The target is an IPT/TIG domain-containing protein from Betaproteobacteria, shown here as what may be a single domain.

Target sequence: MNFLKLRRVVWATLFVCGTAMAAPHASVPSVATVGRPVAVTGGGFNPGALISVRVTGPGDTVSMAAVVVAADGSLTHTLVVAQDGAHRVQLLLADGSAATPELLFQATR

The starting design is a helical minibinder of 70 residues: MEEIKRRTRKVFQEIKNILEEHPTEKTLNLLDWYETFKEVFRKAKTESLLEQVFKHSEYLYNELRKIVAQ

Predicted starting complex, target first:
């Protein structure tokens, strides 16, 4: 078997459409109300994956949660904050690395 | 499948030990996160999800160790 011919066949068959769909993404409303539900939504995740949610609030307060990605690669997580001010939301992979860019919102009374 | 479950239960025991020995505001803020991992572990049907529960639980354990070391 010719090694070079095998390499060329593998290369040609690896044309893949849809590569633009690889990156997970998420969003949150930029303004939220203290004590009222805030929806974090996203897509492009591996279906069935476990994602941790870190919320950092005023005074560097931290709370943690987790969510399982839906069969269509989407996720939704509802959070309620107790303090007005700036909040940061980070979705995390199993190793603690960022799954998405950090999300920011301001909570008001 | 049985090996990853055994390793995960061991991590859960270590987390439980820290929470019992150091029941502070900071460590107990992570209790719901831990409880979620236990629930996902109980329901998991695939080795892939079990592997992720294991890795997330190791991350939680390391975060608890950082809190206690302060």

The site is a largely nonpolar strand surface that includes target L50, M64, A66, V68 and L92. Target S52 offers a hydroxyl within it, and a loop carrying A94, D95 and G96 lies alongside.

All structures and effects here come from comparing computer predictions, and none is measured. Each candidate is judged against the reference, the best design so far, which is initially the starting design.

## Candidate 1

What does L49F do in binder helix 3?

Result: Predicted affinity decreases. The leucine only grazes target G48 and L50, whereas phenylalanine rests against L50 and V68. Closer contact is no guarantee of improvement, and these contacts do not explain the loss.

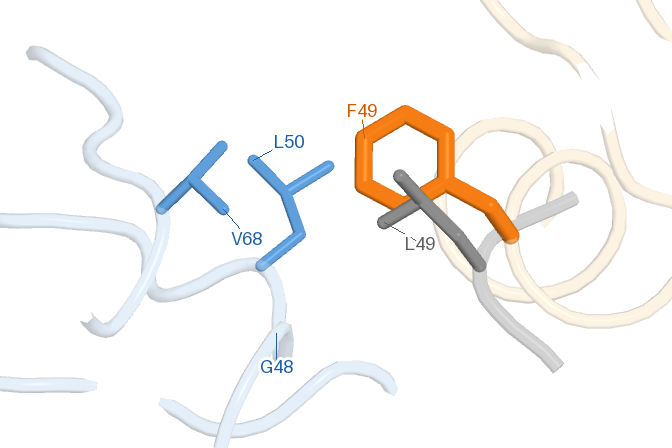
L49F near target G48, L50 and V68, with the old side chain gray, the new one orange and target residues blue. Throughout, dashed lines are the polar contacts of just the one model drawn; some don't hold up in repeat predictions, and the text doesn't count them.

## Candidate 2

How does V53F, also in helix 3, fare?

Result: Computed binding goes down. The ring turns a marginal contact with target L50 into real packing, and nearby binder residues gain contacts with the target loop. However, binder W33 loses its hydrogen bond and packing with target S52, and binder T36 leaves target A66. The extra bulk may displace helix 2.

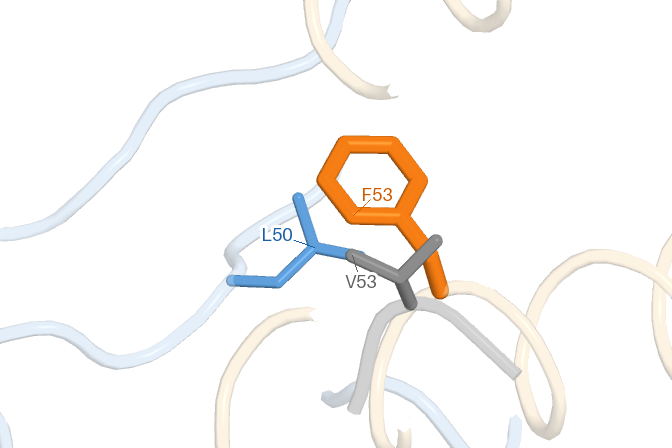
V53F beside target L50.

## Candidate 3

What follows when F54Y adds a hydroxyl in helix 3?

Result: Predicted affinity is about the same, so the reference stays. Neither ring makes lasting contact with the target, which probably leaves the hydroxyl nothing to contribute.

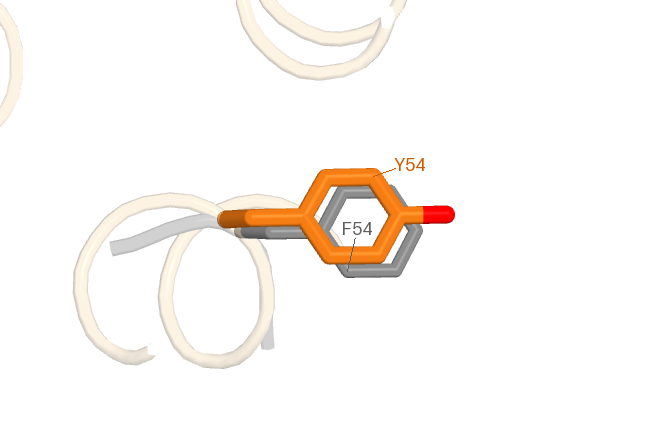
F54Y, with no target residue close enough to show.

## Candidate 4

What is the effect of W33F in helix 2?

Result: This is expected to be a weaker binder. Tryptophan lies against target S52, M64 and A65 and hydrogen bonds to S52. Phenylalanine keeps the packing and adds target A66, but has no group to form that bond, a plausible cause of the drop. Binder Y59 also trades target G96 for M64.

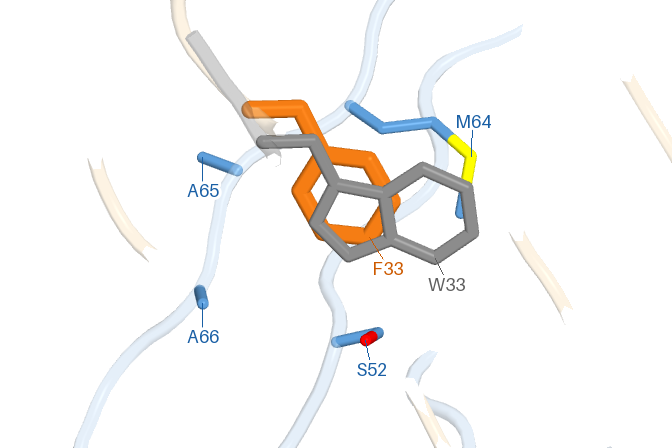
W33F with target S52, M64, A65 and A66.

## Candidate 5

How does the design respond to Q52V in helix 3?

Result: Predicted affinity decreases sharply. Binder Q52 touches target A49 and hydrogen bonds to the backbone of target L50. Valine contacts L50 but makes neither original interaction, and binder H56 loses touch with target L93. The glutamine's amide appears to anchor the helix to the strand in a way a short nonpolar group cannot.

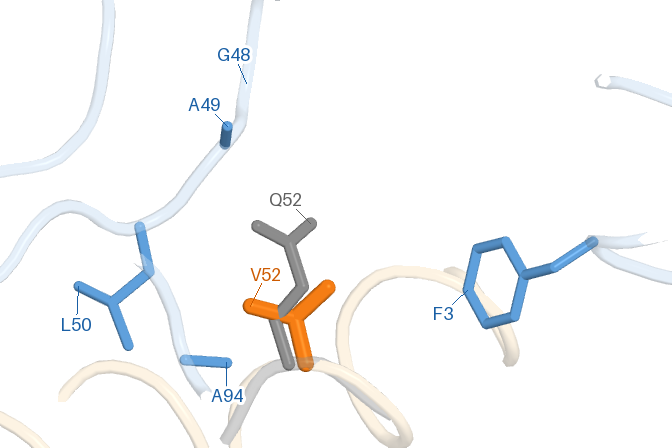
Q52V near target G48, A49, L50 and A94.

## Candidate 6

What happens with Y59T, further along helix 3?

Result: Computed binding falls. Tyrosine covers target L92 and G96. Threonine instead hydrogen bonds to the backbone of target A94, while binder E63 gains a salt bridge to target R54. These polar interactions, which compete with water, apparently do not repay the lost ring packing.

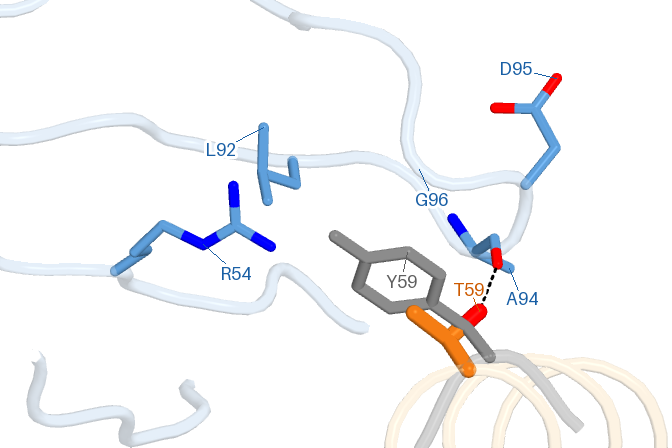
Y59T with target R54, L92, A94 and G96.

## Candidate 7

What comes of exchanging rings in helix 3 with H56Y?

Result: The candidate is expected to be a far weaker binder. Histidine sits among target L50, I51, S52, L93 and A94, hydrogen bonding to S52 and the L50 backbone. The tyrosine variant cannot be placed reliably, so its contacts are unknown. Its larger ring may not fit this central spot.

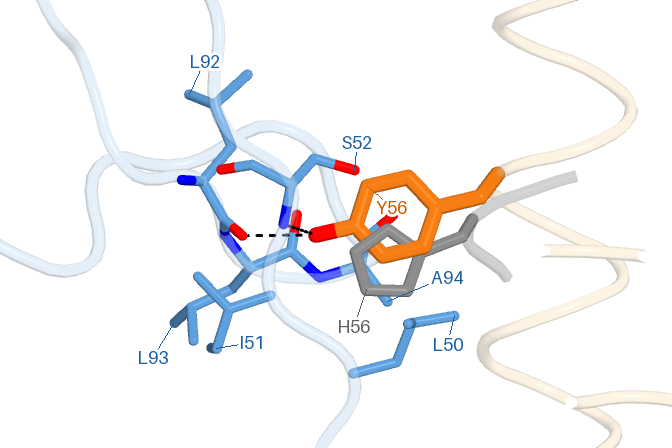
H56Y among target L50, I51, S52, L93 and A94.

## Candidate 8

Does D32P in helix 2 change anything?

Result: Computed binding holds roughly level, and the mutation is not kept. Aspartate has no stable target contact, and proline only brushes target M64. Proline often disturbs helices, but no net cost shows at this interface.

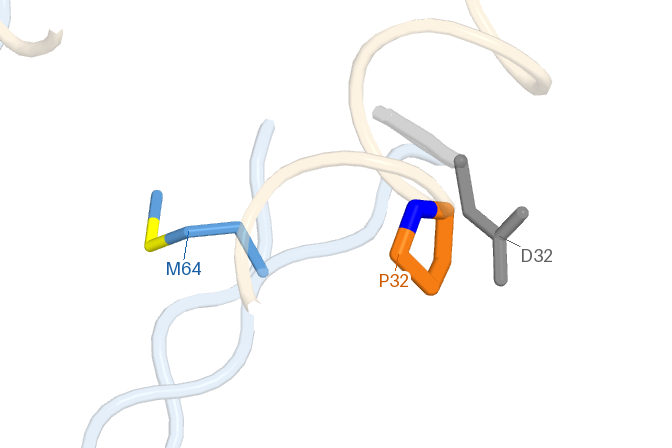
D32P near target M64.

## Candidate 9

What does shortening a helix 2 side chain with V40A do?

Result: Predicted affinity decreases greatly. Valine makes only glancing contact with target L50 and V68, and alanine loses even that. The effect is larger than the contacts suggest, so valine may help seal this nonpolar patch or support the binder's own packing.

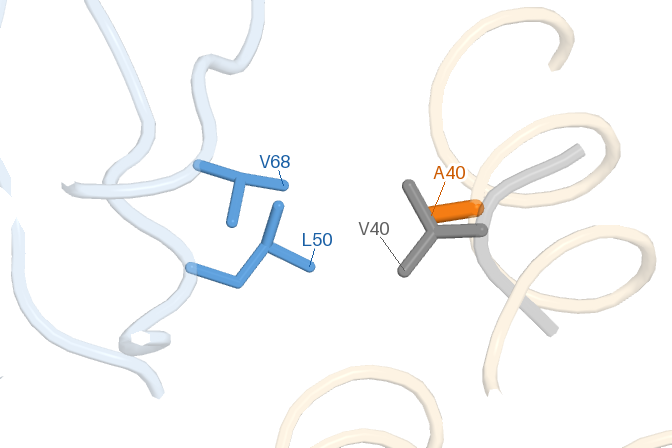
V40A opposite target L50 and V68.

## Candidate 10

How does W33Y in helix 2 compare with the reference?

Result: Predicted affinity is essentially unchanged, and tryptophan stays. Tyrosine preserves the hydrogen bond to target S52 and the packing against S52, M64 and A65, adding A66. Phenylalanine reaches the same residues without the bond, which suggests that the polar group matters in this reference.

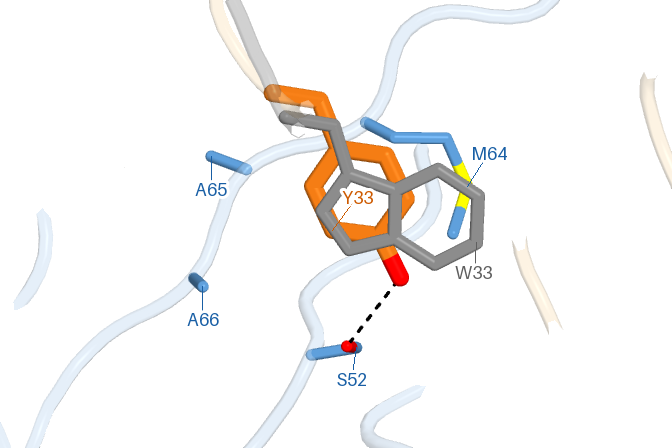
W33Y with target S52, M64, A65 and A66.

## Candidate 11

What if V40I lengthens the valine in helix 2?

Result: Computed binding goes down. Isoleucine settles against target V68, whereas valine lightly touches both L50 and V68. Since alanine also does worse, the position seems to need a particular size and shape.

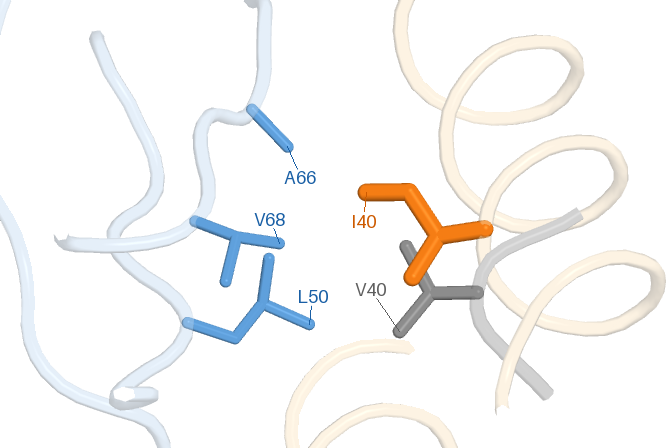
V40I near target L50, A66 and V68.

## Candidate 12

What follows when Y59F removes a hydroxyl in helix 3?

Result: Predicted affinity increases, and Y59F joins the reference. Both rings lie against target L92 and G96, so the contacts alone do not explain the gain. Taken with Y59T, it suggests that the ring does the useful work, while the hydroxyl may be costly to draw out of water.

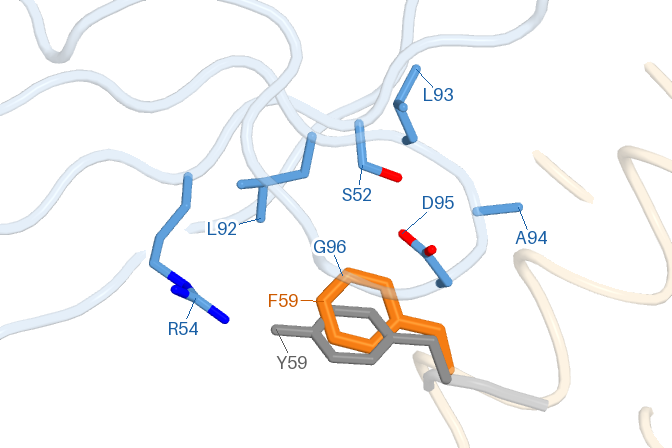
Y59F with target L92 and loop residues A94, D95 and G96.

## Candidate 13

How does L30G in helix 2 fare against this reference?

Result: Computed binding drops steeply. Leucine meets target M64, a contact glycine cannot maintain. Elsewhere, binder V40 and V53 replace F37 against target L50, and binder H56 gains a hydrogen bond to the target A94 backbone. The lost cover over M64, perhaps with glycine's tendency to loosen helices, seems to outweigh those gains.

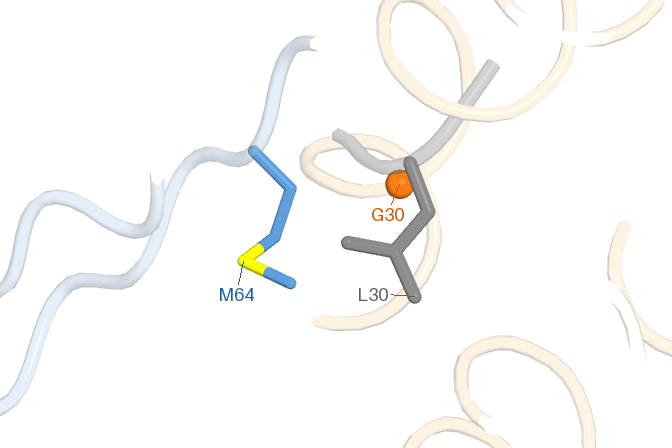
L30G beside target M64.

## Candidate 14

What does H56M do in the middle of helix 3?

Result: This is expected to be a stronger binder, and the reference becomes H56M + Y59F. Methionine gives up histidine's hydrogen bonds and its contact with target L93, but still fits against L50, I51, S52 and A94. Its backbone also hydrogen bonds to that of target A94.

Around it, binder W33, V40 and Q52 gain contact with target A66, L50 and A94 respectively, while binder F37 leaves target L50 and A66. A flexible nonpolar chain may suit this space better than the rigid ring of histidine or tyrosine.

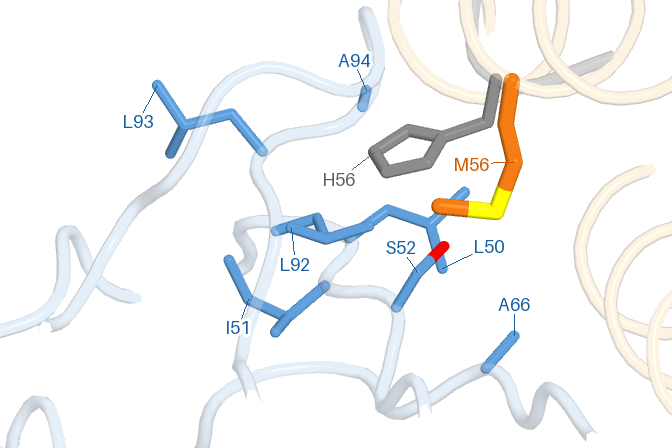
H56M among target L50, I51, S52 and A94.

## Candidate 15

With H56M + Y59F in place, what does W33F do?

Result: Predicted affinity stays about level, and tryptophan is retained. Both rings contact target S52, M64, A65 and A66, and phenylalanine again lacks the hydrogen bond to S52. The same mutation is harmful in candidate 4, so the bond seems less important in the repacked interface. The two references differ at both 56 and 59, so neither mutation alone can be credited.

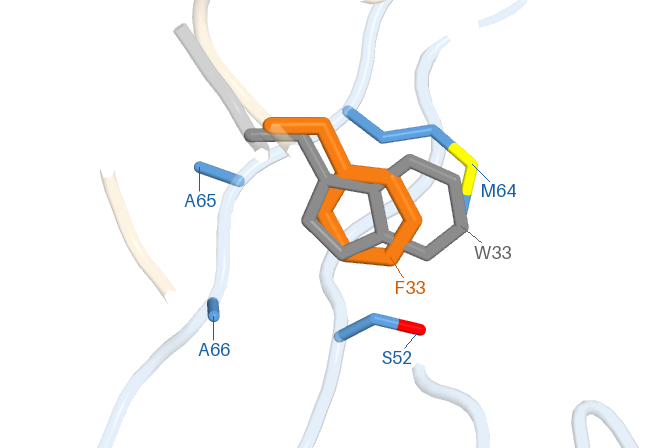
W33F beside target S52, M64, A65 and A66.

## Candidate 16

What is the effect of V53I in helix 3?

Result: Computed binding goes down by a large margin. Either side chain rests on target L50, but with isoleucine, binder W33 and T36 lose target A66 and binder V40 loses target L50. As with V53F, added bulk here appears to push helix 2 out of position.

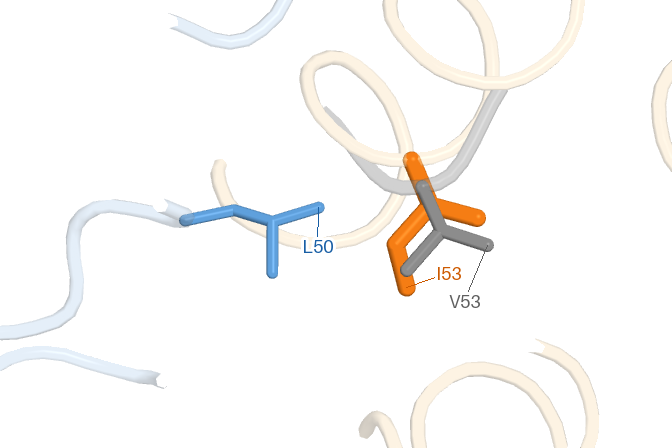
V53I beside target L50.

## Candidate 17

What happens when V40K introduces a charge in helix 2?

Result: The design is expected to be a much weaker binder. Valine now packs against both target L50 and V68, and lysine keeps only V68. Binder F59 also loses a contact with target M64. A long, charged side chain is probably a poor match for this compact nonpolar patch.

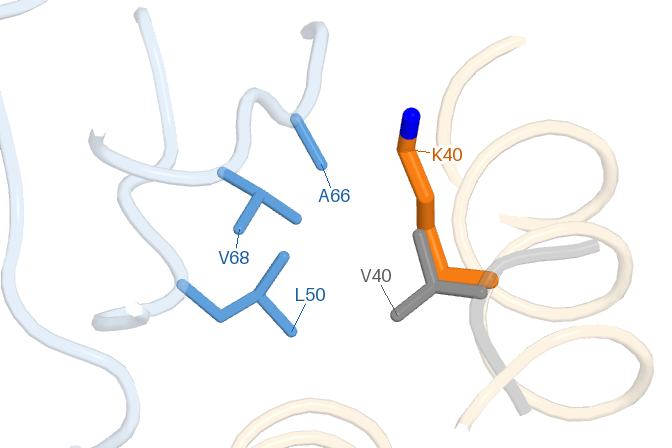
V40K near target L50, A66 and V68.

## Candidate 18

How does L19F in helix 1 affect the design?

Result: Computed binding is much the same, and the reference stands. Neither leucine nor phenylalanine has a persistent target contact, consistent with an interface formed by helices 2 and 3.

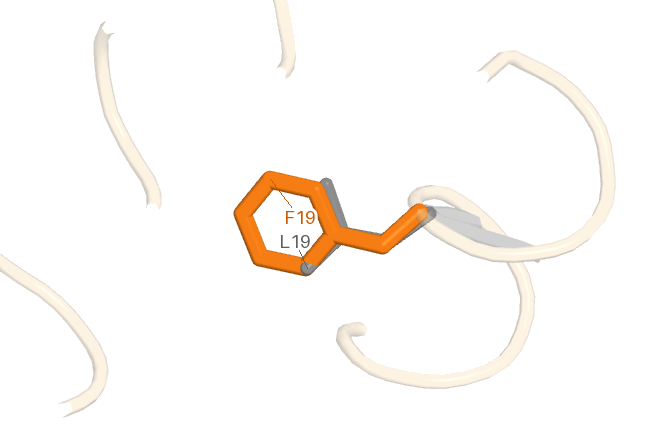
L19F, with no target residue near enough to draw.

## What this target wants

The best design is H56M + Y59F, with predicted affinity far above that of the start.

Final sequence: MEEIKRRTRKVFQEIKNILEEHPTEKTLNLLDWYETFKEVFRKAKTESLLEQVFKMSEFLYNELRKIVAQ

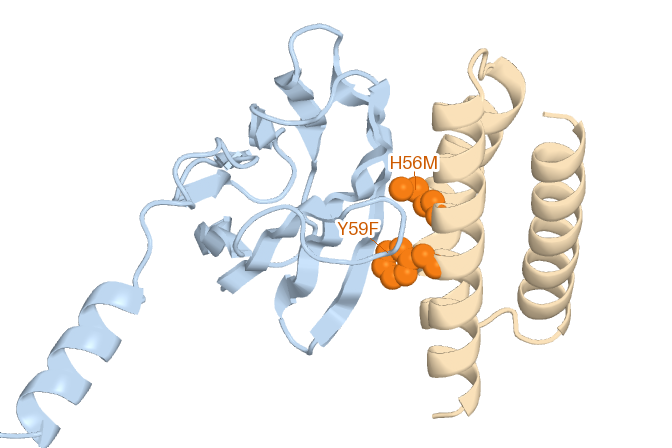
The final complex, with the target pale blue, the binder pale orange and the side chains of H56M + Y59F as orange spheres.

The predictions favor closely fitted nonpolar packing with a polar anchor. On binder helix 3, that means a flexible methionine at 56 against target L50, I51, S52 and A94, and phenylalanine at 59, which in the final complex reaches target M64, L92, D95 and G96. Glutamine at 52 supplies the hydrogen bond to the target L50 backbone, and valine at 53 rests against the same residue.

On binder helix 2, they favor leucine at 30 over target M64 and valine at 40 across target L50 and V68, with T36 touching target A66. Position 33 suits an aromatic ring spanning target S52 and M64 through A66. Its hydrogen bond appears useful in the starting design but dispensable in the final one.

The predictions argue against extra bulk at binder positions 40, 49 and 53, a charge at 40, tyrosine at 56 and loss of the amide at 52. They also disfavor much smaller side chains at 30, 40 and 59. The mutations tried at 19, 32 and 54, at or beyond the edge of the interface, make little difference to computed binding.